# A nanobody against a four-helix bundle protein

The target is a four-helix bundle protein from a Saprospiraceae bacterium, and the binder is a nanobody.

Target: MTLESVNENPVLRHTFEFALLVDAYTAHLYELRRYDLARQLFRSGTSIGANVFEAQHPESRQDFVHKMKIAAKEAAETNFWLLICQHRPGYPPCDHLIAKLDEINRLLSAIISSSKKAKPD

Starting binder: QVQLVESGGGLVQAGDSLRLSCAASGRTDDVIDLGWFRQAPGKERERVASIAPNGGYTDYADSVKGRFTISRDNAKRTLYLQMNTLKPEDTAVYYCAATDWRWKNYWGQGTQVTVSS

This is the structural model for those sequences.
Amino acid sequence: MTLESVNENPVLRHTFEFALLVDAYTAHLYELRRYDLARQLFRSGTSIGANVFEAQHPESRQDFVHKMKIAAKEAAETNFWLLICQHRPGYPPCDHLIAKLDEINRLLSAIISSSKKAKPD
Amino acid sequence: QVQLVESGGGLVQAGDSLRLSCAASGRTDDVIDLGWFRQAPGKERERVASIAPNGGYTDYADSVKGRFTISRDNAKRTLYLQMNTLKPEDTAVYYCAATDWRWKNYWGQGTQVTVSS
């Protein structure tokens, strides 16, 4: 996998970009002394891309799908934390993260669905 | 092994529309991403549009948003690029591309699109 291919692959690019957005947002939460939520959101939000990047080295189709499902699980957890941020007064706006996460969820779902329906080799 | 064959290129005038097709064969069930790329003379190849295998996600380069539409027909295993309001800067060889679950990329031979002023 070349650097050019990684940068041009939508799931790699979007999940990496999301991780950077989460990092910036949680840094703001730390400044507001929201340590527990910031830590949880940072872990889950950055784990999405980490699992997608790990899936670049699959041992099998099933391993690929498993890693993508882990990324989707982290996306669901991240959505929960962002909903808390959205409903708490005084928290920084996070609609842009929620919108980006919705895009990532659609992409992960499409990849998982397509890969599960394929015949094994 | 995924084989891709593009068609539909040609010479058109600025403002015209053109529809590119890409026939896919082989292990197409392995594909996790489909897209169109283009390469103008002396320039690096760039992604123009992407579509998820089930059609549930699409993405476009800023330079073509609102003018180009990517779509697919799963029954025919065919990928399309509808190019409207063509401009001379759209002149390029257009490539259909697929990426499989092993992250291997497959390319068609390309089809020339030339847009005259």
């Amino acid at each position: 996998m070349t650097l050019e291919s990684v940068n041009e692959n939508p799931v790699l690019r979007h999940t990496f970009e999301f991780a950077l957005l989460v990092d910036a947002y949680t840094a703001h939460l730390y400044e507001l002394r929201r340590y527990d939520l910031a830590r949880q959101l940072f872990r889950s939000g950055t784990s999405i891309g980490a699992n997608v990047f790990e899936a670049q080295h699959p041992e099998s189709r099933q391993d690929f799908v498993h890693k993508m499902k882990i990324a989707a699980k982290e996306a669901a957890e991240t959505n929960f934390w962002l909903l808390i941020c959205q409903h708490r007064p005084g928290y920084p706006p996070c609609d842009h993260l929620i919108a980006k996460l919705d895009e990532i969820n659609r992409l992960l779902s499409a990849i998982i669905s397509s890969s599960k329906k394929a015949k094994p080799d | 092994q995924v084989q891709l064959v593009e068609s539909g290129g040609g010479l058109v005038q600025a403002g015209d529309s053109l529809r590119l097709s890409c026939a896919a064969s082989g292990r197409t069930d392995d594909v996790i991403d489909l897209g169109w790329f283009r390469q103008a003379p002396g320039k690096e190849r760039e992604r123009v549009a992407s579509i998820a295998p089930n059609g549930g996600y699409t993405d476009y380069a800023d330079s073509v948003k609102g003018r180009f539409t990517i779509s697919r027909d799963n029954a025919k295993r065919t990928l399309y690029l509808q190019m409207n309001t063509l401009k001379p800067e759209d002149t390029a060889v257009y490539y259909c591309a697929a990426t499989d679950w092993r992250w291997k990329n497959y390319w068609g031979q390309g089809t020339q699109v030339t847009v005259s002023s």

The site is mostly helical. On the target it takes in a stretch around P10 and H14, another from A55 to M68, and the helix bearing L107, I111 and S114. Numbering runs sequentially along each chain, without an antibody scheme.

Every structure and binding call here comes from computation, not from experiment. Each round makes one or more swaps in the current lead, initially the starting binder.

## Round 1: I32L+D33E+T99P

In the binder's CDR1, I32 packs against target F64 and I111, and D33 against P10; T99 in CDR3 grazes N9. The swaps are predicted to leave a far weaker binder, with no reliable pose. Proline may distort CDR3, but the cause cannot be isolated. The lead stands.

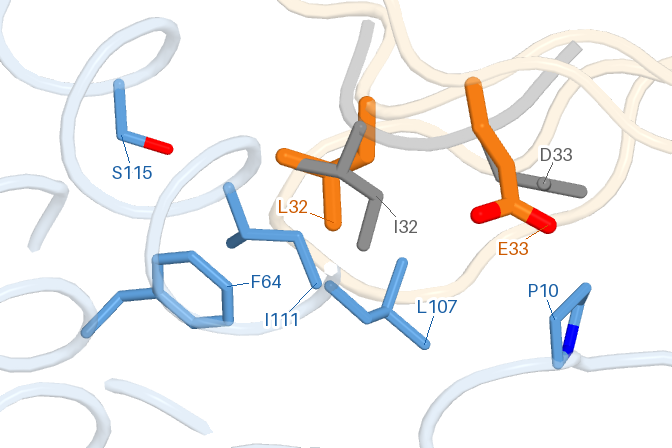
I32L and D33E near target P10, F64 and I111, with old side chains gray, new ones orange and target residues blue. In every panel, a dashed line is a polar contact in that particular model; the description keeps to bonds found in a majority of the models.

## Round 2: R27F

Binder R27, in CDR1, forms a salt bridge with target D121. The computed call on R27F is neutral, and the swap is dropped. Phenylalanine finds no lasting partner, while binder D30 gains packing on target S114 and S115. The bridge, at the target's very end, probably contributes little.

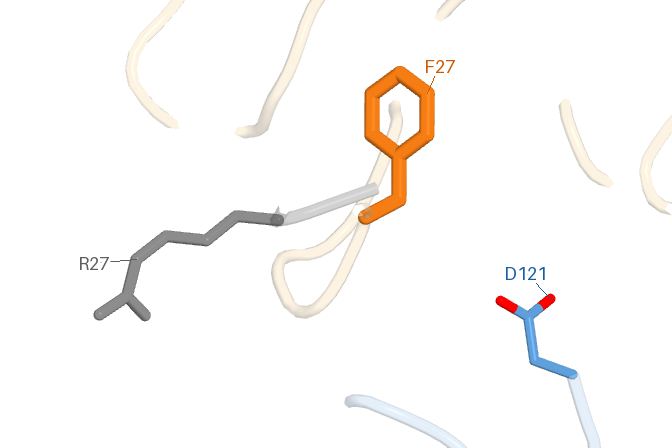
R27F with target D121.

## Round 3: A52L+W101Y+W103F

Binder A52, in CDR2, brushes target A110. In CDR3, W101 lies against target P58, S60, R61 and F64. W103 packs on N9, V11, L12, A55, Q56, F64 and M68, and hydrogen-bonds to the A55 backbone.

Compared with the current lead, the variant produces looser predicted binding and is set aside. L52 reaches target L107, A110 and I111, and Y101 keeps its partners, but F103 loses A55 and M68. Phenylalanine lacks tryptophan's ring NH and some of its area, a plausible cost, although contacts also shift elsewhere.

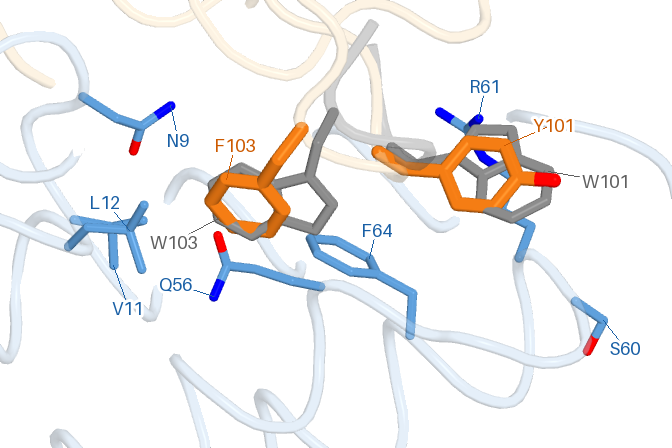
W103F and W101Y among target L12, Q56, R61 and F64.

## Round 4: D33F+N54V+D59Y

Binder D33 rests on target P10. In CDR2, N54 rests on A110, and D59 makes a salt bridge with R13 and a hydrogen bond with H14. The swaps render the modelled binder far less sticky, without a dependable pose, and are discarded. Losing the charge pair is one possible cause.

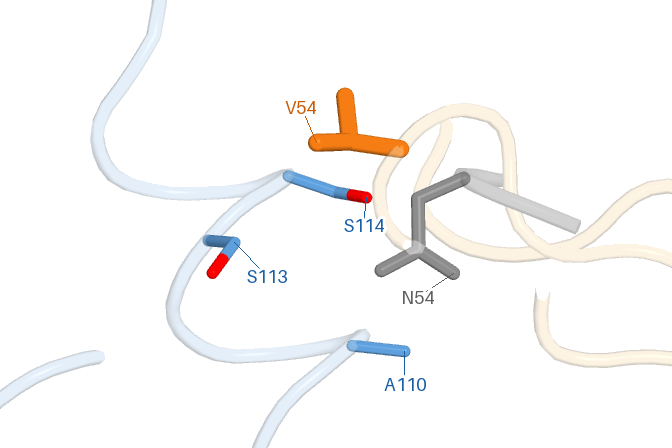
N54V beside target A110, S113 and S114.

## Round 5: P53S

Binder P53, in CDR2, packs against target S114. Swapping in serine is expected to leave a weaker binder, so proline stays. Serine only skims S114, and the proline ring may also help by stiffening the loop.

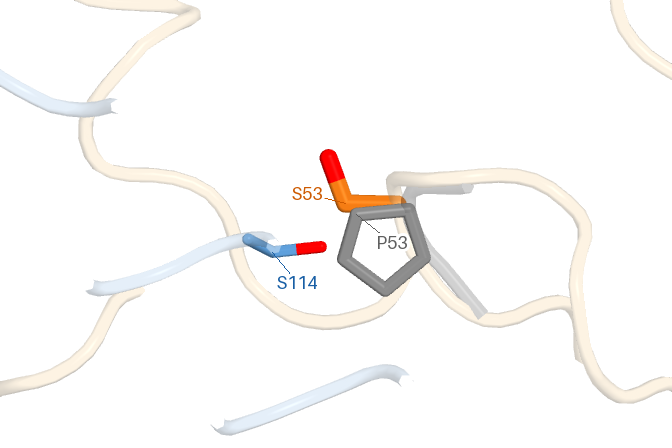
P53S beside target S114.

## Round 6: R27Y+W103N+N105T

Binder R27 pairs with target D121, W103 sits among L12, A55, F64 and their neighbors, and N105 in CDR3 has no steady partner. The predicted effect on binding is unfavorable, and the lead is unchanged.

Y27 and T105 make no stable contact. N103 hydrogen-bonds to target N9 and packs on Q56 but gives up the hydrophobic neighbors, probably because a small amide cannot cover them.

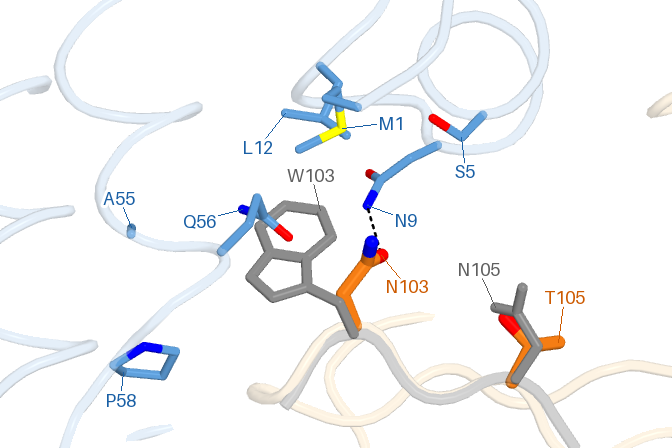
W103N and N105T with target N9, L12, A55 and Q56.

## Round 7: D29N+I32R+S50V

In CDR1, binder D29 touches target A118 and I32 packs on F64 and I111; S50 in CDR2 grazes P10. Against the current lead, the swaps give looser computed binding and are not kept.

N29 only brushes target R61, V50 packs on P10, and R32 adds a hydrogen bond to N9 while retaining F64 and I111. Binder D33 loses P10, and D59 its bond to H14. Placing a charge against hydrophobic side chains may outweigh the gains.

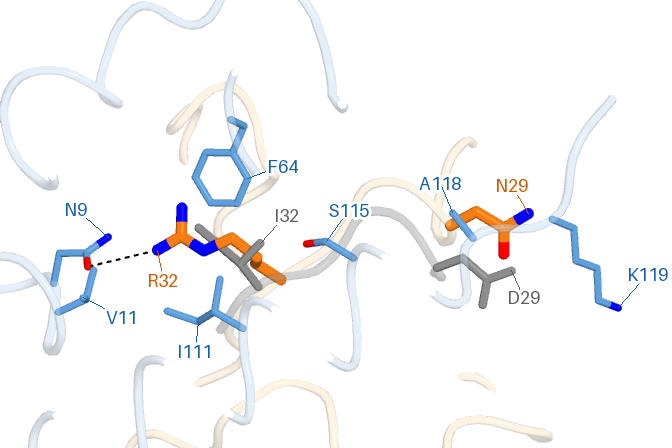
I32R and D29N near target N9, F64, I111 and A118.

## Round 8: D30Y+I32E+W103H

Binder D30, in CDR1, forms a salt bridge with target R61, while I32 and W103 both pack on F64. The variant is predicted to be far less sticky, has no convincing pose and is dropped. The lost bridge, a carboxylate facing a nonpolar patch and the smaller ring could each contribute.

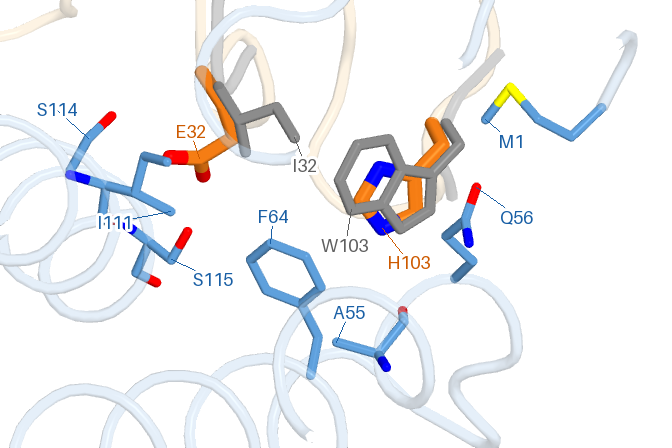
W103H and I32E, overlaid on the earlier design's pose, near target A55, F64 and I111.

## Round 9: I32W

Binder I32 lies against target F64 and I111. Swapping in tryptophan is predicted to leave a stronger binder, which becomes the current lead.

W32 keeps both partners and extends to target N9 and V11, so its broad ring seems to span surfaces that isoleucine cannot. Binder S50 and D59 now pack on target P10 in place of D33, and Y57 gains A110.

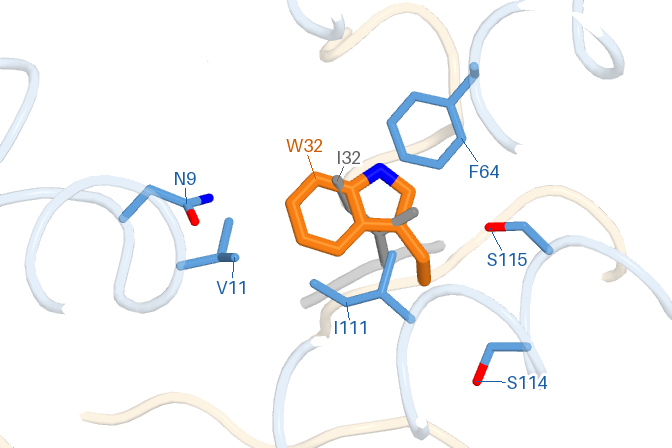
I32W among target N9, V11, F64 and I111.

## Round 10: N105T

Binder N105 has no lasting contact with the target. The computed call on N105T is neutral, and asparagine stays. Threonine finds no partner either, which suggests that the position lies outside the interface.

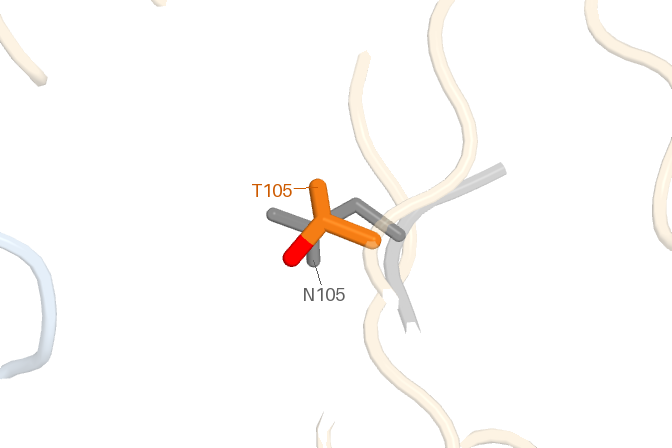
N105T, with no target residue close enough to draw.

## Round 11: R102K

In the current lead, binder R102 in CDR3 just grazes target P58. Lysine produces about equivalent predicted binding and is not adopted. It keeps the charge and makes no steady contact, so little appears to be at stake.

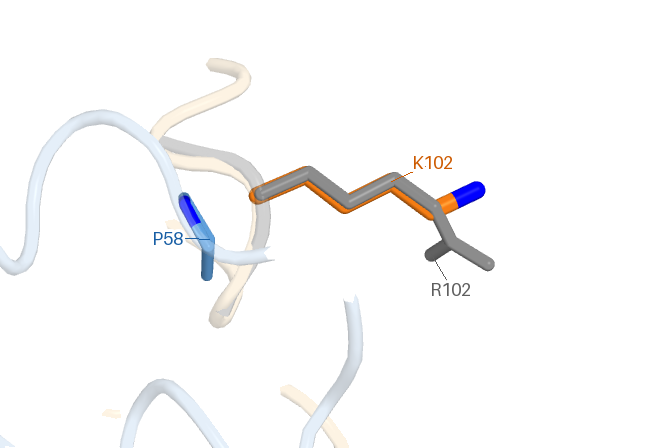
R102K near target P58.

## Round 12: D29S+G56F+W103Y

Binder D29 now skims target R61 and S114, G56 in CDR2 skims R106 and A110, and W103 holds the A55 backbone. The swaps render the modelled binder far less sticky, with no trustworthy pose, and are discarded. Tyrosine may fit the tryptophan's niche poorly, or phenylalanine may crowd CDR2.

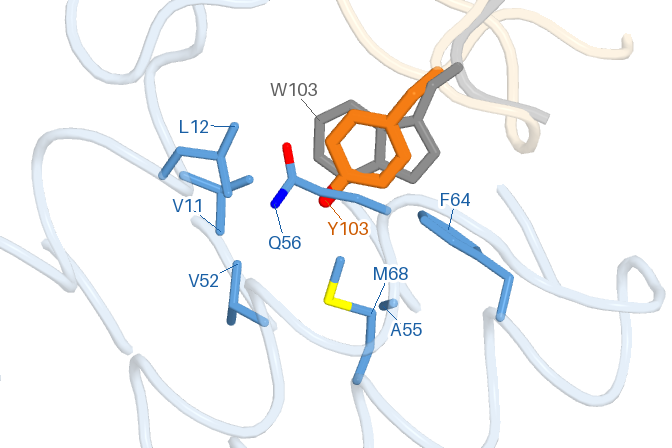
W103Y among target L12, A55, F64 and M68.

## Round 13: R27A+D29W+W103S

Binder R27 no longer has a steady partner, D29 lightly touches target R61 and S114, and W103 packs from L12 across to M68. These swaps are expected to leave a far weaker binder, and no reliable pose emerges. The lead stands. Serine would leave most of the space at 103 empty, though the added bulk at 29 could also matter.

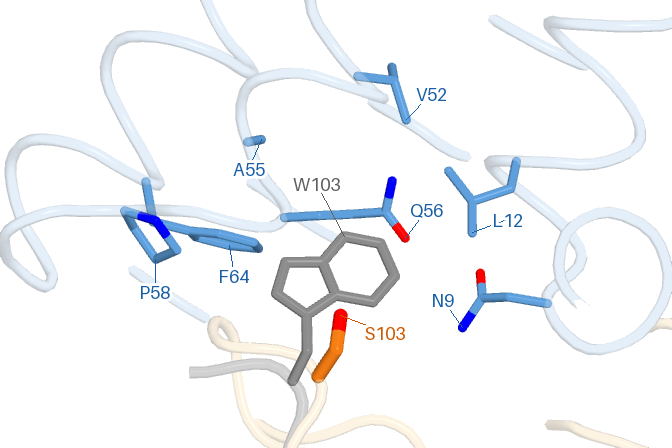
W103S, overlaid on the earlier design's pose, near target L12, A55 and F64.

## Round 14: S50K+P53R+W103Y

Binder S50 packs on target P10, P53 on S114, and W103 around A55 and F64. The predicted call is strongly unfavorable, with no settled pose, and nothing is kept. Besides the changed ring, long cationic side chains now replace compact ones opposite a surface that already carries target R13 and R106, which may add repulsion to crowding.

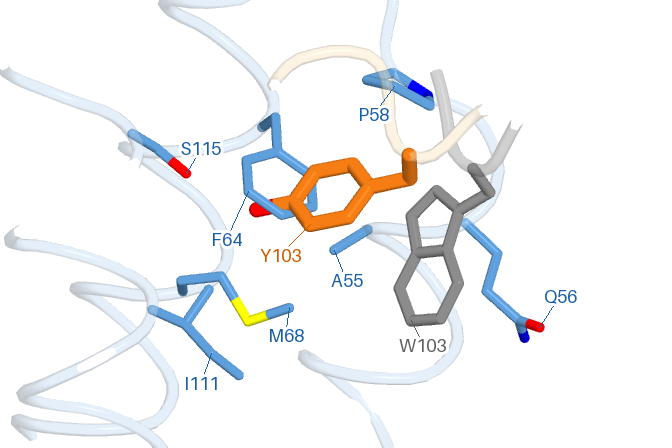
W103Y, overlaid on the earlier design's pose, near target A55, Q56, F64 and M68.

## Round 15: R27N+S50E+W101Q

Binder R27 is unpaired, S50 meets target P10, and W101 covers P58, S60, R61 and F64. Compared with the current lead, the variant produces far looser computed binding, lacks a credible pose and is dropped. Removing the aromatic face at 101 or pressing a charge against P10 could be responsible.

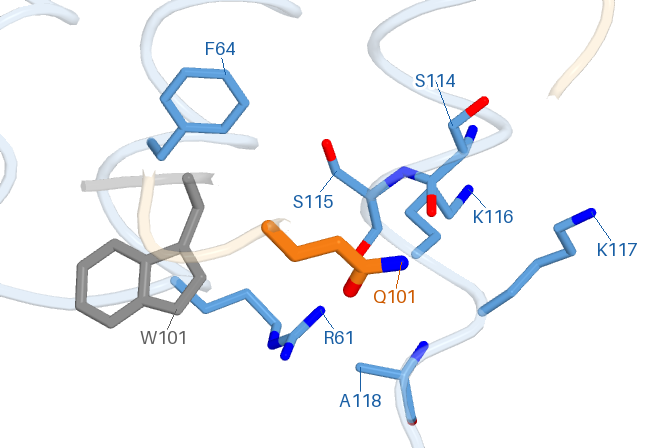
W101Q, overlaid on the earlier design's pose, near target R61 and F64.

## Round 16: D29S+W32F+A52I

Binder D29 brushes target R61 and S114, W32 spans N9, V11, F64 and I111, and A52 barely reaches A110. Together the swaps make the binder stickier in prediction, and all pass into the current lead.

The backbone of S29 hydrogen-bonds to target R61, F32 keeps only F64 and I111, and I52 packs on L107, A110 and I111. Binder P53 loses S114, among other shifts, while framework F37 packs on target E8 and R45 forms a salt bridge with it. Filling the nonpolar space beside position 52 is a plausible benefit, but no swap is isolated. Leucine reaches the same residues in round 3, in a variant that fares worse.

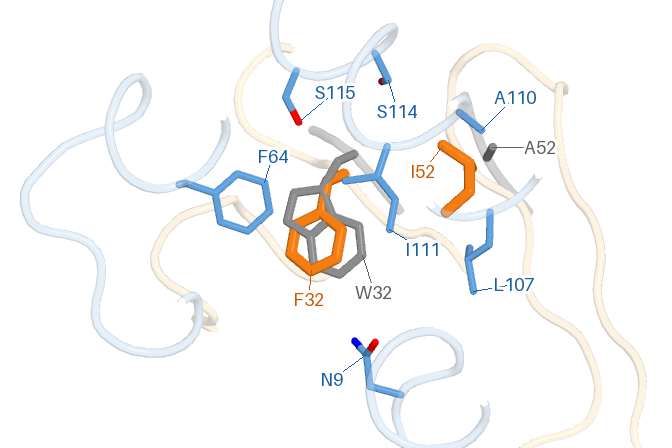
W32F and A52I with target F64, L107, A110 and I111.

## Round 17: F32W+D33L+G56D

Binder F32 packs on target F64 and I111, D33 grazes N9 and P10, and G56 grazes A110. The swaps are predicted to leave a stronger binder and are carried forward.

W32 adds target V11, L33 packs on P10, and D56 has no steady partner. Binder D59 regains P10, and framework R47 hydrogen-bonds to the backbone of target N7. Fuller nonpolar cover of P10 and V11 is a likely reason, consistent with round 9, although the credit cannot be divided.

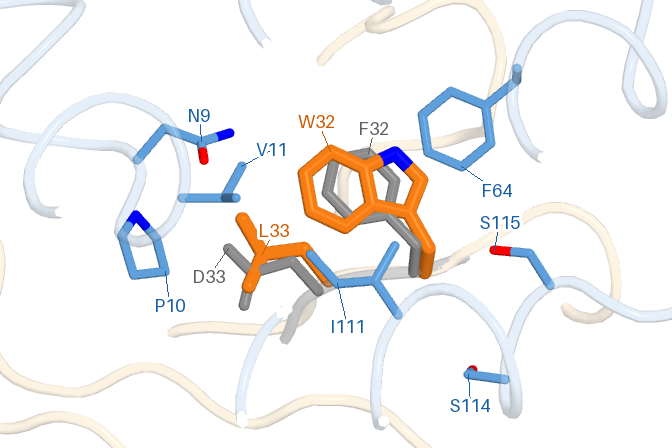
F32W and D33L near target P10, V11, F64 and I111.

## The resulting design

The best design is that of round 17, which carries D29S+I32W+D33L+A52I+G56D relative to the start. Its predicted binding is far better, and its interface is modelled with confidence.

Final binder: QVQLVESGGGLVQAGDSLRLSCAASGRTSDVWLLGWFRQAPGKERERVASIIPNGDYTDYADSVKGRFTISRDNAKRTLYLQMNTLKPEDTAVYYCAATDWRWKNYWGQGTQVTVSS

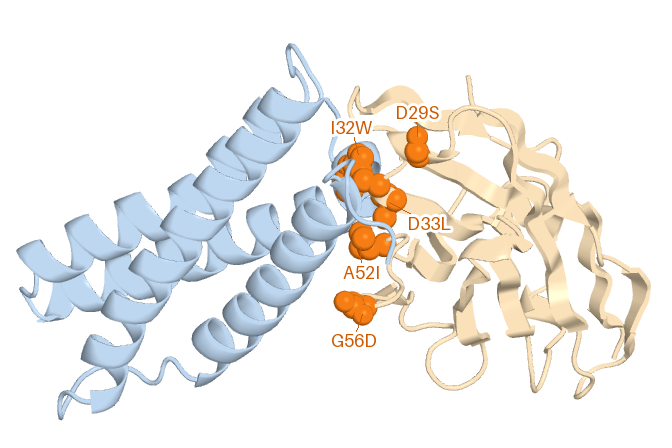
The final complex, with the target pale blue, the binder pale orange and side chains that differ from the start as orange spheres.

## What this target wants

The predictions favor large aromatic side chains around target F64. Tryptophan at binder position 32 links it with V11 and I111, and is the only gain shown by a lone swap. Binder W101 covers target P58, S60 and R61, while W103 packs against L12 and M68 and bonds to the A55 backbone. Every variant that replaces W103 fares worse, though each carries other swaps too.

Around this core, the favored design uses aliphatic side chains: binder L33 on target P10, and I52 on L107, A110 and I111. It keeps proline at 53 and a small residue at 50. Polar contacts complete the interface, with binder D30 pairing with target R61, D59 with R13 and H14, Y57 with H14 and E103, and R45 with E8.

Swaps at binder positions 27, 102 and 105 make little predicted difference when tried alone. On the evidence of combined swaps, the changes to avoid are shrinking W103, removing the aromatic ring at 101, giving up the salt bridges of D30 or D59, and placing charges at 32 or 50, where the target offers nonpolar surface.